# Reading a nanobody interface on a DUF2188 domain, one edit at a time

The target is a DUF2188 domain-containing protein from Brevundimonas sp., possibly shown here as just one of its domains, and the binder is a nanobody. Residues are numbered sequentially along each chain.

Target sequence: MITSGRHVISGLRGGWRVRMTGAHKATRVFPTREEAIAFARAETRREGGDLFIHNDDGTVDDVRTYERRVG

Starting nanobody, the first baseline: QVQLVESGGGLVQAGGSLRLSCAVSGRTSSINHMGWFRQAPGKEREFVATIALRFNILLYADSVKGRFTISRDTAKNMVFLQMNSLKIEDTALYYCAVSTQKYVSGSRDPAEYDYWGQGTQVTVSS

Backbone model:
């Protein structure tokens, strides 16, 4: 089972969460989807791995796979 | 190399249905996305649907959600697009495409797809 990767998901009480696959708690919470995506993209590009971006309804909108940055 | 051949296009009345097929052959072991794009005259190629194979996740353009269904037959290396409740604005040349790139910065971006079919025309009339 893949345990690495980040999800950008909407919160039940508003806001947008960045959460690792399989984690119970969010890594960070942002007021907007755009901010959550920017944060998650930067982290995933740095570490390498998969990024799942969700719609407001919870379905997946996009999947990205980044090569780890060296340096 | 990967070869893609689309079929199933045609003329259909609005509200009707069509099922597109794409036969995929060649070096298929590195394929990580199989999808459909379309291009209407005078417009840019637009995303319709894709399967992210590594995750078995289906993605759809907002304009087709609930009407179109993407699926695959792994044994036959085929991908399908079932198109229901067709509208005049669905008229386009429909392309099957695959990505074999290990890293993909956007599953909906046609630039991430490195093999393309020649297209099958879908024309929806009133």

Every structure and every binding outcome below is computed, not measured.

## CDR3 position 103, and the pair at 55 and 108

After Y103V, in the nanobody's CDR3, does predicted binding to the target go down?

Yes, it goes down, so the baseline keeps Y103. In the baseline, this tyrosine lies against the target's T65, Y66 and E67. The model finds no dependable placement for V103, so there are no new contacts to compare. A likely reason for the drop is size: valine is much smaller than tyrosine and has no aromatic ring to cover those residues.

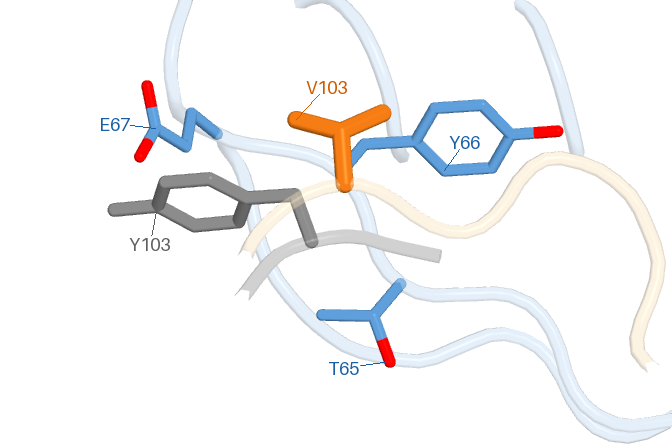
Close-up of Y103V, with the old side chain in gray, the new one in orange and the target's T65, Y66 and E67 in blue. Only one of the repeated predictions is pictured each time, with dashes for its possible hydrogen bonds; the text goes by what most predictions agree on, which may be fewer bonds.

How would F55V + R108Q, one edit in CDR2 and one in CDR3, change the interaction with the target?

The prediction is that they would weaken it, and neither is kept. F55 nestles against the target's D50, F52 and V63. R108 forms a salt bridge with the target's D61, and its side chain also hydrogen-bonds to that residue's backbone. The design's pose is too uncertain to show what V55 and Q108 do instead. Glutamine carries no charge, so it can't form the salt bridge, but the two edits came together and the loss can't be assigned to either.

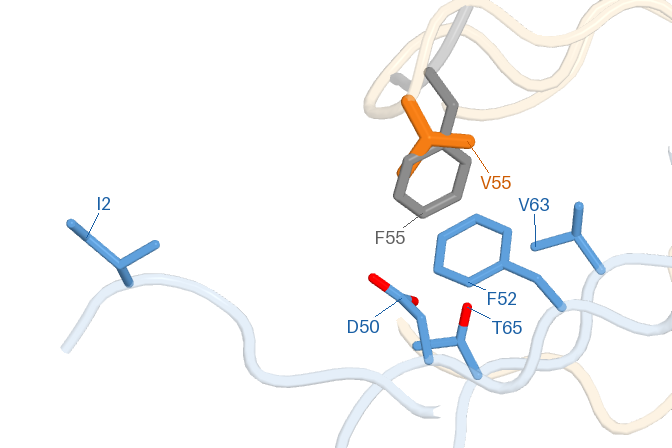
Close-up of F55V, with the target's I2, D50, F52, V63 and T65.

Does Y103F + S107P + R108L, all in CDR3, weaken or strengthen binding to the target?

It weakens it, by a large margin in the prediction, and the baseline is unchanged. Y103 and R108 have the roles already described. S107 hydrogen-bonds through its backbone to the target's D62, pairs backbone to backbone with V63, and adds a side-chain hydrogen bond to V63's backbone. None of the replacements has a trustworthy position. Proline has no backbone N–H to offer, which may hurt at a residue so reliant on backbone bonds, though this design can't separate that from the other two edits.

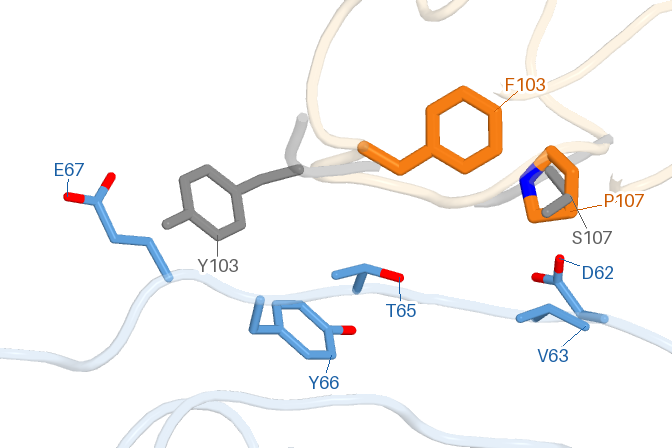
Close-up of Y103F and S107P, laid onto the earlier design's pose, with the target's D62, V63, T65, Y66 and E67.

## The middle of CDR3, and CDR2 beside it

What verdict would you give V104Y + G106S for binding the target?

Favourable: predicted binding goes up, and both edits join the baseline. V104 had only a backbone-to-backbone hydrogen bond with the target's T65. Y104 keeps that bond, adds a side-chain hydrogen bond to T65, and lies against V63, R64 and T65. G106 had little contact with the target, whereas S106 hydrogen-bonds to the target's D62. The nanobody's own framework D62 now sits near the target's D61, two negative charges close together, yet the design still comes out ahead. The larger, aromatic tyrosine probably helps by covering more of the target, but the gain belongs to the pair.

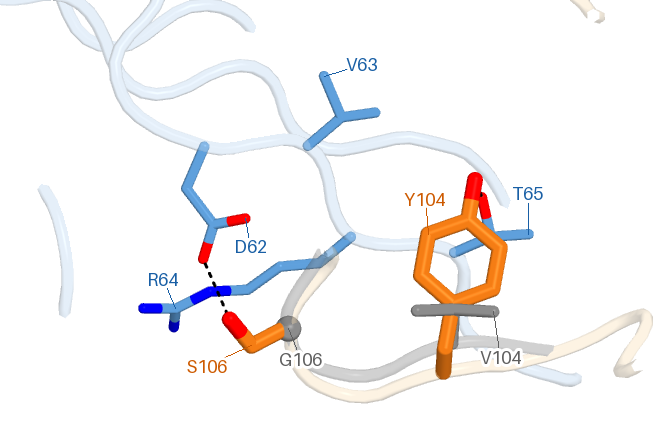
Close-up of V104Y and G106S, with the target's D62, V63, R64 and T65.

After L59Y, in CDR2, does predicted binding to the target go down?

Yes, it goes down, and by a lot, so L59 stays. In the baseline, this leucine rests against the target's V60 and D62. The model can't place Y59 with any confidence, so its contacts don't explain the fall. Tyrosine is bulkier than leucine and brings a polar hydroxyl, and a spot that suits leucine may have no room for it.

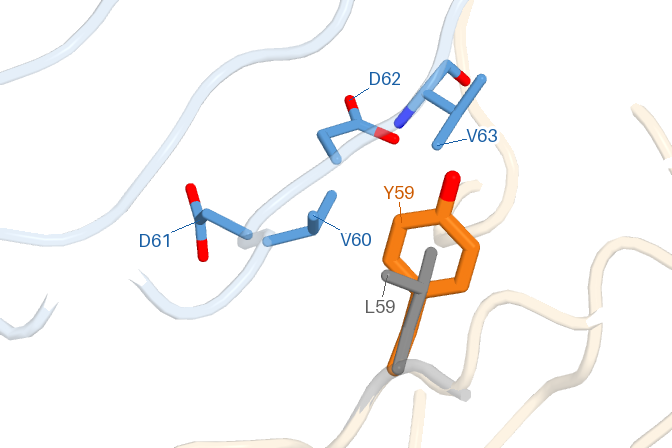
Close-up of L59Y, laid onto the earlier design's pose, with the target's V60, D61, D62 and V63.

How would F55L + S106T + S107A change the interaction with the target?

They would weaken it greatly, according to the prediction, and none is carried forward. L55 still touches the target's D50, F52 and V63, and T106 keeps the hydrogen bond to the target's D62. The visible change is at 107: A107 holds on to its backbone hydrogen bond to D62 but loses both of its links to V63. Alanine has no hydroxyl, which accounts for the missing side-chain bond. That makes 107 a suspect, not a proven cause, because leucine also removes the aromatic ring at 55.

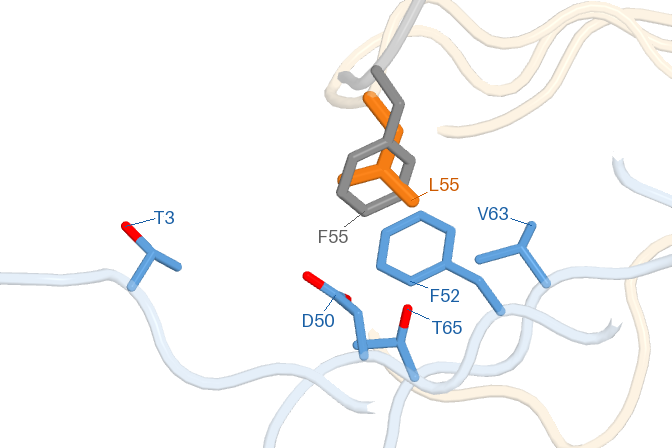
Close-up of F55L, with the target's T3, D50, F52, V63 and T65.

Does Y104V + S105N + R108I, three edits along CDR3, weaken or strengthen binding to the target?

It weakens it, again by a wide predicted margin, and the baseline stands. Before the edits, Y104 covers V63, R64 and T65 of the target, S105 hydrogen-bonds through its backbone to R64, and R108 holds D61 and also touches D62. After them, none of the three new residues settles into a reliable position. Isoleucine is uncharged and can't replace arginine's salt bridge with D61, which may be part of the story, but the design doesn't isolate it.

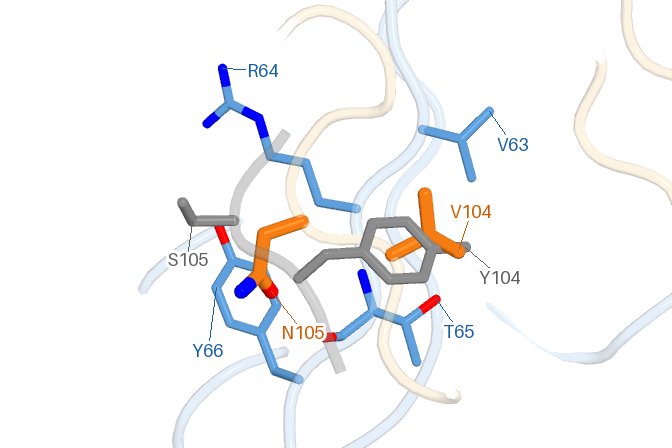
Close-up of Y104V and S105N, laid onto the earlier design's pose, with the target's V63, R64, T65 and Y66.

What verdict would you give Y104N + S106D for binding the target?

Unfavourable: predicted binding drops sharply, and Y104 and S106 remain. N104 keeps the backbone pairing with the target's T65 and gains side-chain hydrogen bonds to the backbones of V63 and T65, but it no longer packs against the target. D106 now sits near the target's D62. Around them, S107 loses its backbone pairing with V63, though it gains a hydrogen bond to D62, and R108 no longer touches D62. Placing one negative charge beside another is a plausible source of trouble, though the swap at 104 could matter as well.

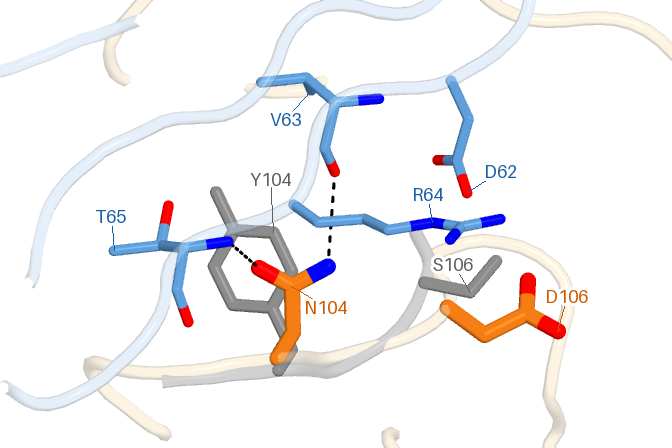
Close-up of Y104N and S106D, with the target's D62, V63, R64 and T65.

## From CDR1 to position 104, and around F55

After M34E + N56D + Y104V, spread over CDR1, CDR2 and CDR3, does predicted binding to the target go down?

No, it stays about level, and the baseline doesn't change. Positions 34 and 56 have no lasting contact with the target before or after. V104 keeps the backbone pairing with the target's T65 but gives up the tyrosine's packing and its side-chain hydrogen bond. The contacts don't explain why that costs nothing here. Either the tyrosine's extra contacts matter less than they appear to, or the other two edits make up for them.

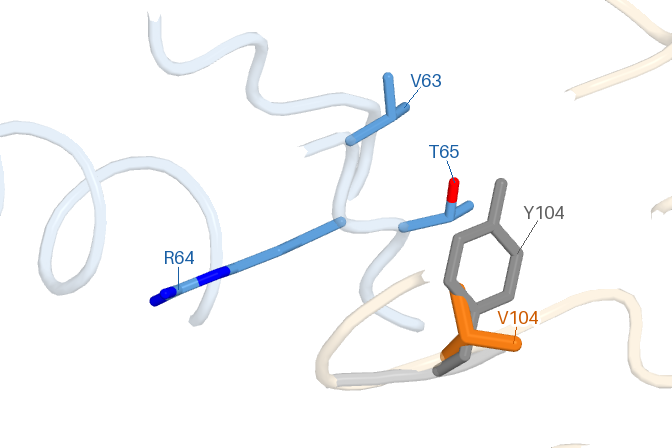
Close-up of Y104V, with the target's V63, R64 and T65.

How would F55I + S107R change the interaction with the target?

The predicted answer is that they would weaken it severely, so both are dropped. I55 still touches the target's F52 and V63 but loses D50. R107 keeps the backbone hydrogen bond to D62 and the side-chain bond to V63's backbone, and it gains a hydrogen bond to T65 and packing on V63. The backbone pairing with V63 is gone, however, and neighbouring Y104 no longer covers V63 or R64. Arginine is far larger than serine and may disturb this stretch of the loop, while the change at 55 could also contribute.

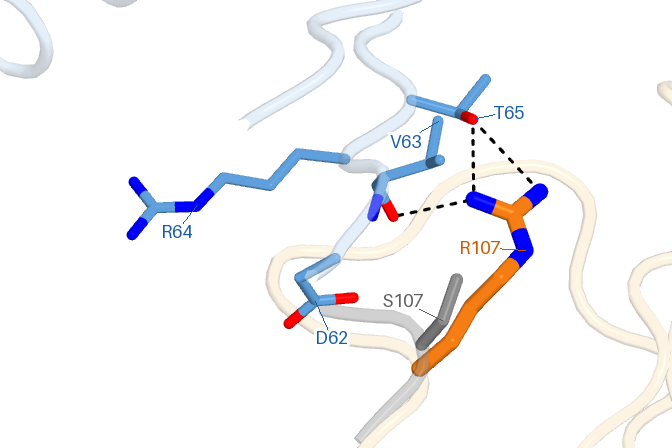
Close-up of S107R, with the target's D62, V63, R64 and T65.

Does F55T, on its own, weaken or strengthen binding to the target?

It weakens it, and the predicted loss is large, so F55 stays. With no other edit involved, this result belongs to position 55. T55 touches only the target's F52, giving up D50 and V63. The nanobody's I57 picks up contact with V63, but that doesn't rescue the design. Threonine is small, partly polar and not aromatic, a poor stand-in for phenylalanine next to F52 and V63.

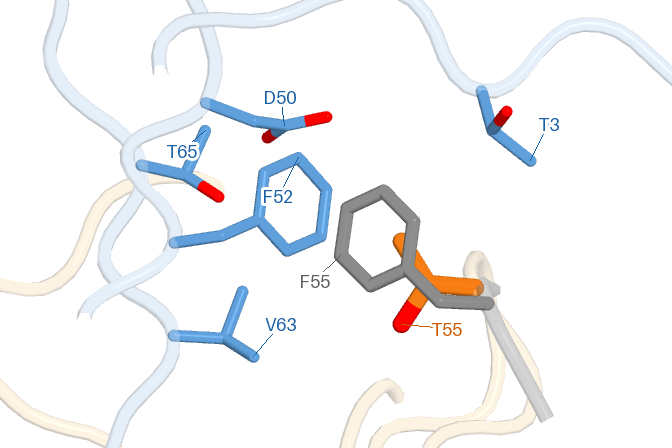
Close-up of F55T, with the target's T3, D50, F52, V63 and T65.

What verdict would you give F55M + R108L for binding the target?

Unfavourable: binding is predicted to go down by a large amount, and neither edit is kept. M55 still reaches the target's F52 and V63 but not D50. L108 touches D62, yet it has lost both the salt bridge with D61 and the hydrogen bond to D61's backbone. I57 and L59 each gain contact with V63, which evidently isn't enough. Leucine's lack of charge accounts for the missing salt bridge, though the share of the loss due to each edit remains unknown.

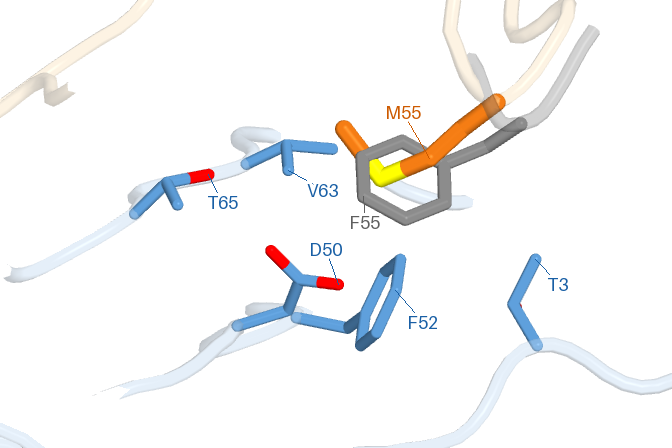
Close-up of F55M, with the target's T3, D50, F52, V63 and T65.

After L59I + Y103N + R108P, does predicted binding to the target go down?

Yes, it goes down steeply, and the baseline is left as it was. I59 holds its place well, touching the target's V60, D61 and D62. N103 keeps only E67 out of the tyrosine's three neighbours, and P108 touches D62 without any bond to D61. Y104 also loses its packing on V63 and its side-chain hydrogen bond to T65. Asparagine is smaller than tyrosine and has no ring, which fits the thinner contact at 103, but three edits at once leave the main cause open.

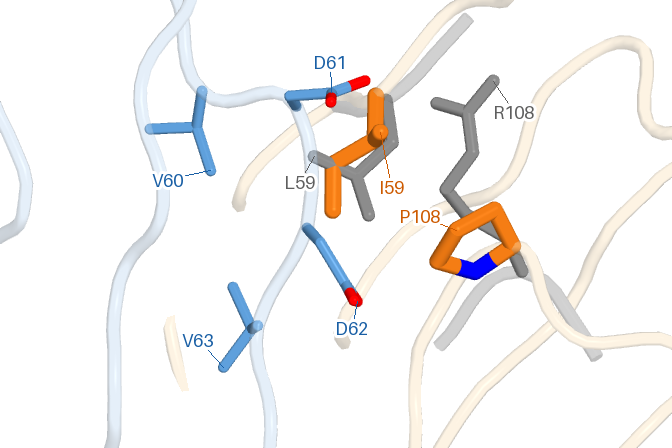
Close-up of L59I and R108P, with the target's V60, D61, D62 and V63.

## CDR2 position 52 and CDR3 position 105

How would A52V, a single edit in CDR2, change the interaction with the target?

It would strengthen it, the prediction says, and V52 joins the baseline. A52 had no lasting contact with the target. V52 reaches the target's V63, and the nanobody's I57 now touches V63 too. Valine's larger nonpolar side chain suits a nonpolar neighbour, the likeliest reason for the gain.

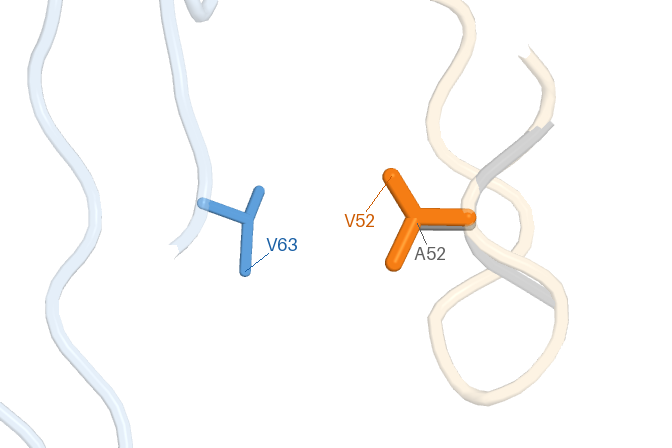
Close-up of A52V, with the target's V63.

Does Q101R + S105D + A111E, all in CDR3, weaken or strengthen binding to the target?

It strengthens it, as modelled, and all three edits are carried forward. Positions 101 and 111 have no steady contact with the target, before or after. At 105, the serine offered only a backbone hydrogen bond to the target's R64. D105 keeps that bond, forms a salt bridge with R41, and both packs on and hydrogen-bonds to Y66. S106 loses its hydrogen bond to D62 along the way. Aspartate's negative charge suits the positive R41, so 105 is the natural candidate for the gain, though the other two edits can't be ruled out.

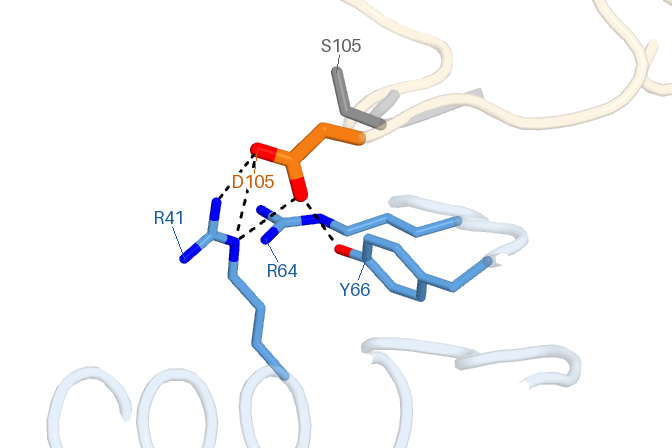
Close-up of S105D, with the target's R41, R64 and Y66.

## Both loops along the target's 60–67 stretch

What verdict would you give R54I + I57H + Y103W for binding the target?

Unfavourable: predicted binding falls far below the baseline, which stays put. In CDR2, R54 makes a salt bridge with the target's D50, and I54 has no steady contact at all. H57 still touches F52 and V60 but loses V63. In CDR3, W103 covers T65, Y66 and E67 just as the tyrosine did. The lost charge pairing at 54 is the clearest change, but the design doesn't show how much each edit costs.

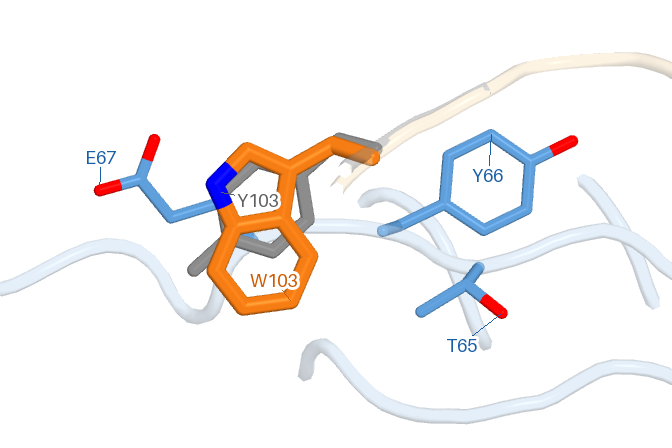
Close-up of Y103W, with the target's T65, Y66 and E67.

After L59N + Y104E + S106P, does predicted binding to the target go down?

Yes, it goes down heavily, and none of the three is adopted. In the baseline, L59 rests on the target's V60, D61 and D62, Y104 covers V63, R64 and T65, and S106 has only slight contact. No replacement has a dependable position, so contacts can't explain the result. Asparagine is polar where leucine is greasy, which may suit V60 poorly, but that is one possibility among several.

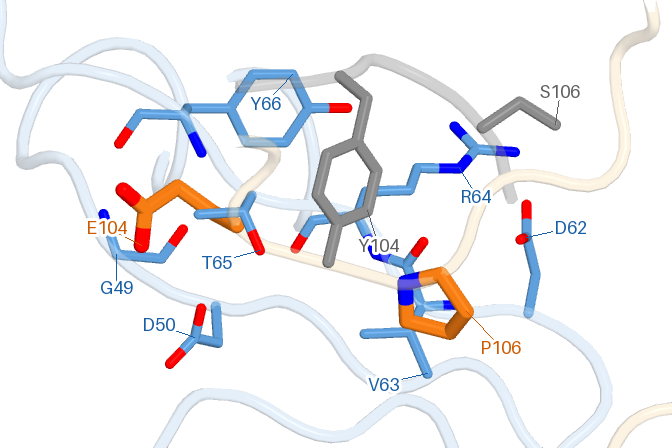
Close-up of Y104E and S106P, laid onto the earlier design's pose, with the target's G49, D50, D62, V63, R64, T65 and Y66.

How would S107N, alone in CDR3, change the interaction with the target?

It would weaken it strongly, by prediction, so S107 stays. N107 keeps a side-chain hydrogen bond to the backbone of the target's V63 and makes a new bond to D62. What disappears is the backbone's share: the bond to D62 and the pairing with V63. Nearby, L59 and R108 no longer pack on D61, and Y104 comes away from V63. Asparagine is bulkier than serine, and the extra size may shift the loop enough to break that backbone contact.

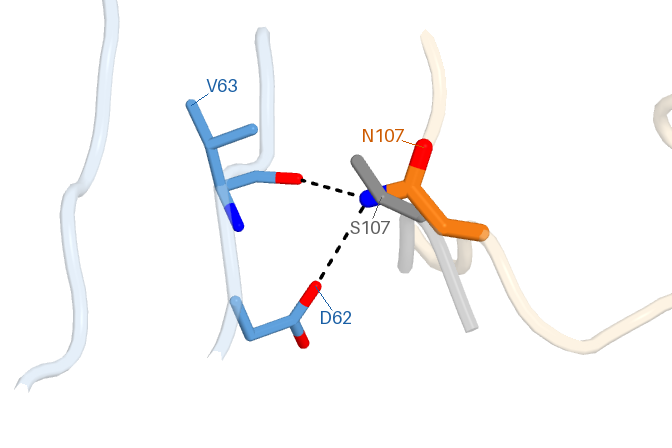
Close-up of S107N, with the target's D62 and V63.

Does L59F, a lone edit in CDR2, weaken or strengthen binding to the target?

It weakens it, by a plain margin in the prediction, and L59 is kept. F59 touches the same target residues as the leucine, V60, D61 and D62, so the contacts don't explain the drop. Phenylalanine's rigid ring may simply fit less well than leucine's smaller, more flexible side chain.

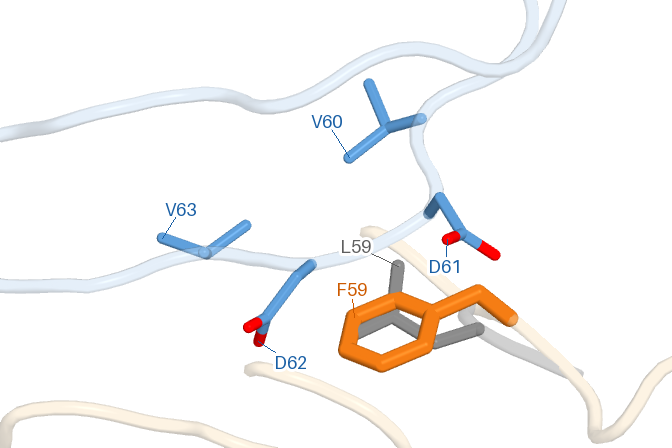
Close-up of L59F, with the target's V60, D61, D62 and V63.

## The final design

The best design is therefore the baseline carrying A52V, Q101R, V104Y, S105D, G106S and A111E. It is predicted to bind far better than the starting nanobody.

Final nanobody: QVQLVESGGGLVQAGGSLRLSCAVSGRTSSINHMGWFRQAPGKEREFVATIVLRFNILLYADSVKGRFTISRDTAKNMVFLQMNSLKIEDTALYYCAVSTRKYYDSSRDPEEYDYWGQGTQVTVSS

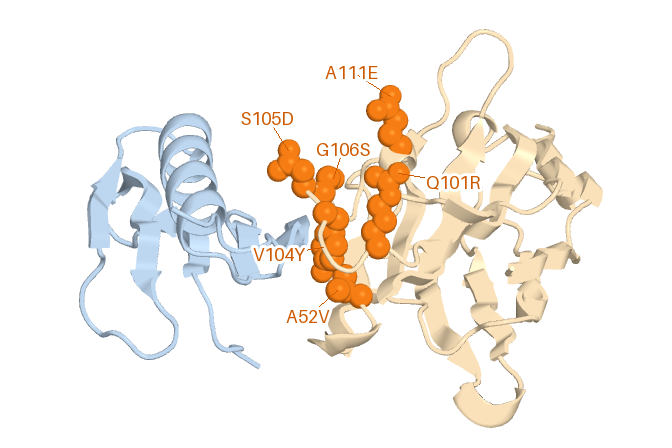
The whole final complex, with the target in pale blue, the binder in pale orange, and the side chains that differ from the start as orange spheres.

## What this target wants from a binder

The predictions favor a nanobody that uses CDR2 to cover the target's nonpolar F52, V60 and V63, while CDR3 runs along D61 to E67.

In CDR2, they favor phenylalanine at 55. Threonine alone was costly there, and valine, leucine, isoleucine and methionine all appeared in losing designs, though always with other edits. Leucine is favored at 59, where tyrosine and phenylalanine each lost on their own; isoleucine and asparagine were tried only in company. Valine at 52 is the cleanest gain, a single edit that adds nonpolar contact with V63. R54, opposite D50, and I57, among the nonpolar residues, look worth keeping, but they were changed only once, and together.

In CDR3, serine at 107 is strongly favored. Asparagine alone was costly, and every replacement with a readable pose lost the backbone pairing with V63. Tyrosine suits 103: valine alone weakened binding, while phenylalanine, asparagine and tryptophan were tested only in groups. Arginine at 108 matches the negative D61, and every design that replaced it lost, but never as a lone edit. Aspartate at 105 pairs well with R41, with the caveat that it arrived alongside two other changes.

Positions 104 and 106 call for more caution. Tyrosine and serine came in together with a gain, yet valine returned to 104 in a design that held level, so the value of the tyrosine ring is unsettled. At 106, a small serine is the safer choice, and an acidic side chain facing the target's D62 looks like a poor bet.

The broad advice is to match charge with opposite charge, keep greasy side chains on the greasy patch, and protect the backbone contacts of CDR3. The predictions also warn that keeping the same contacts isn't always enough, as L59F shows.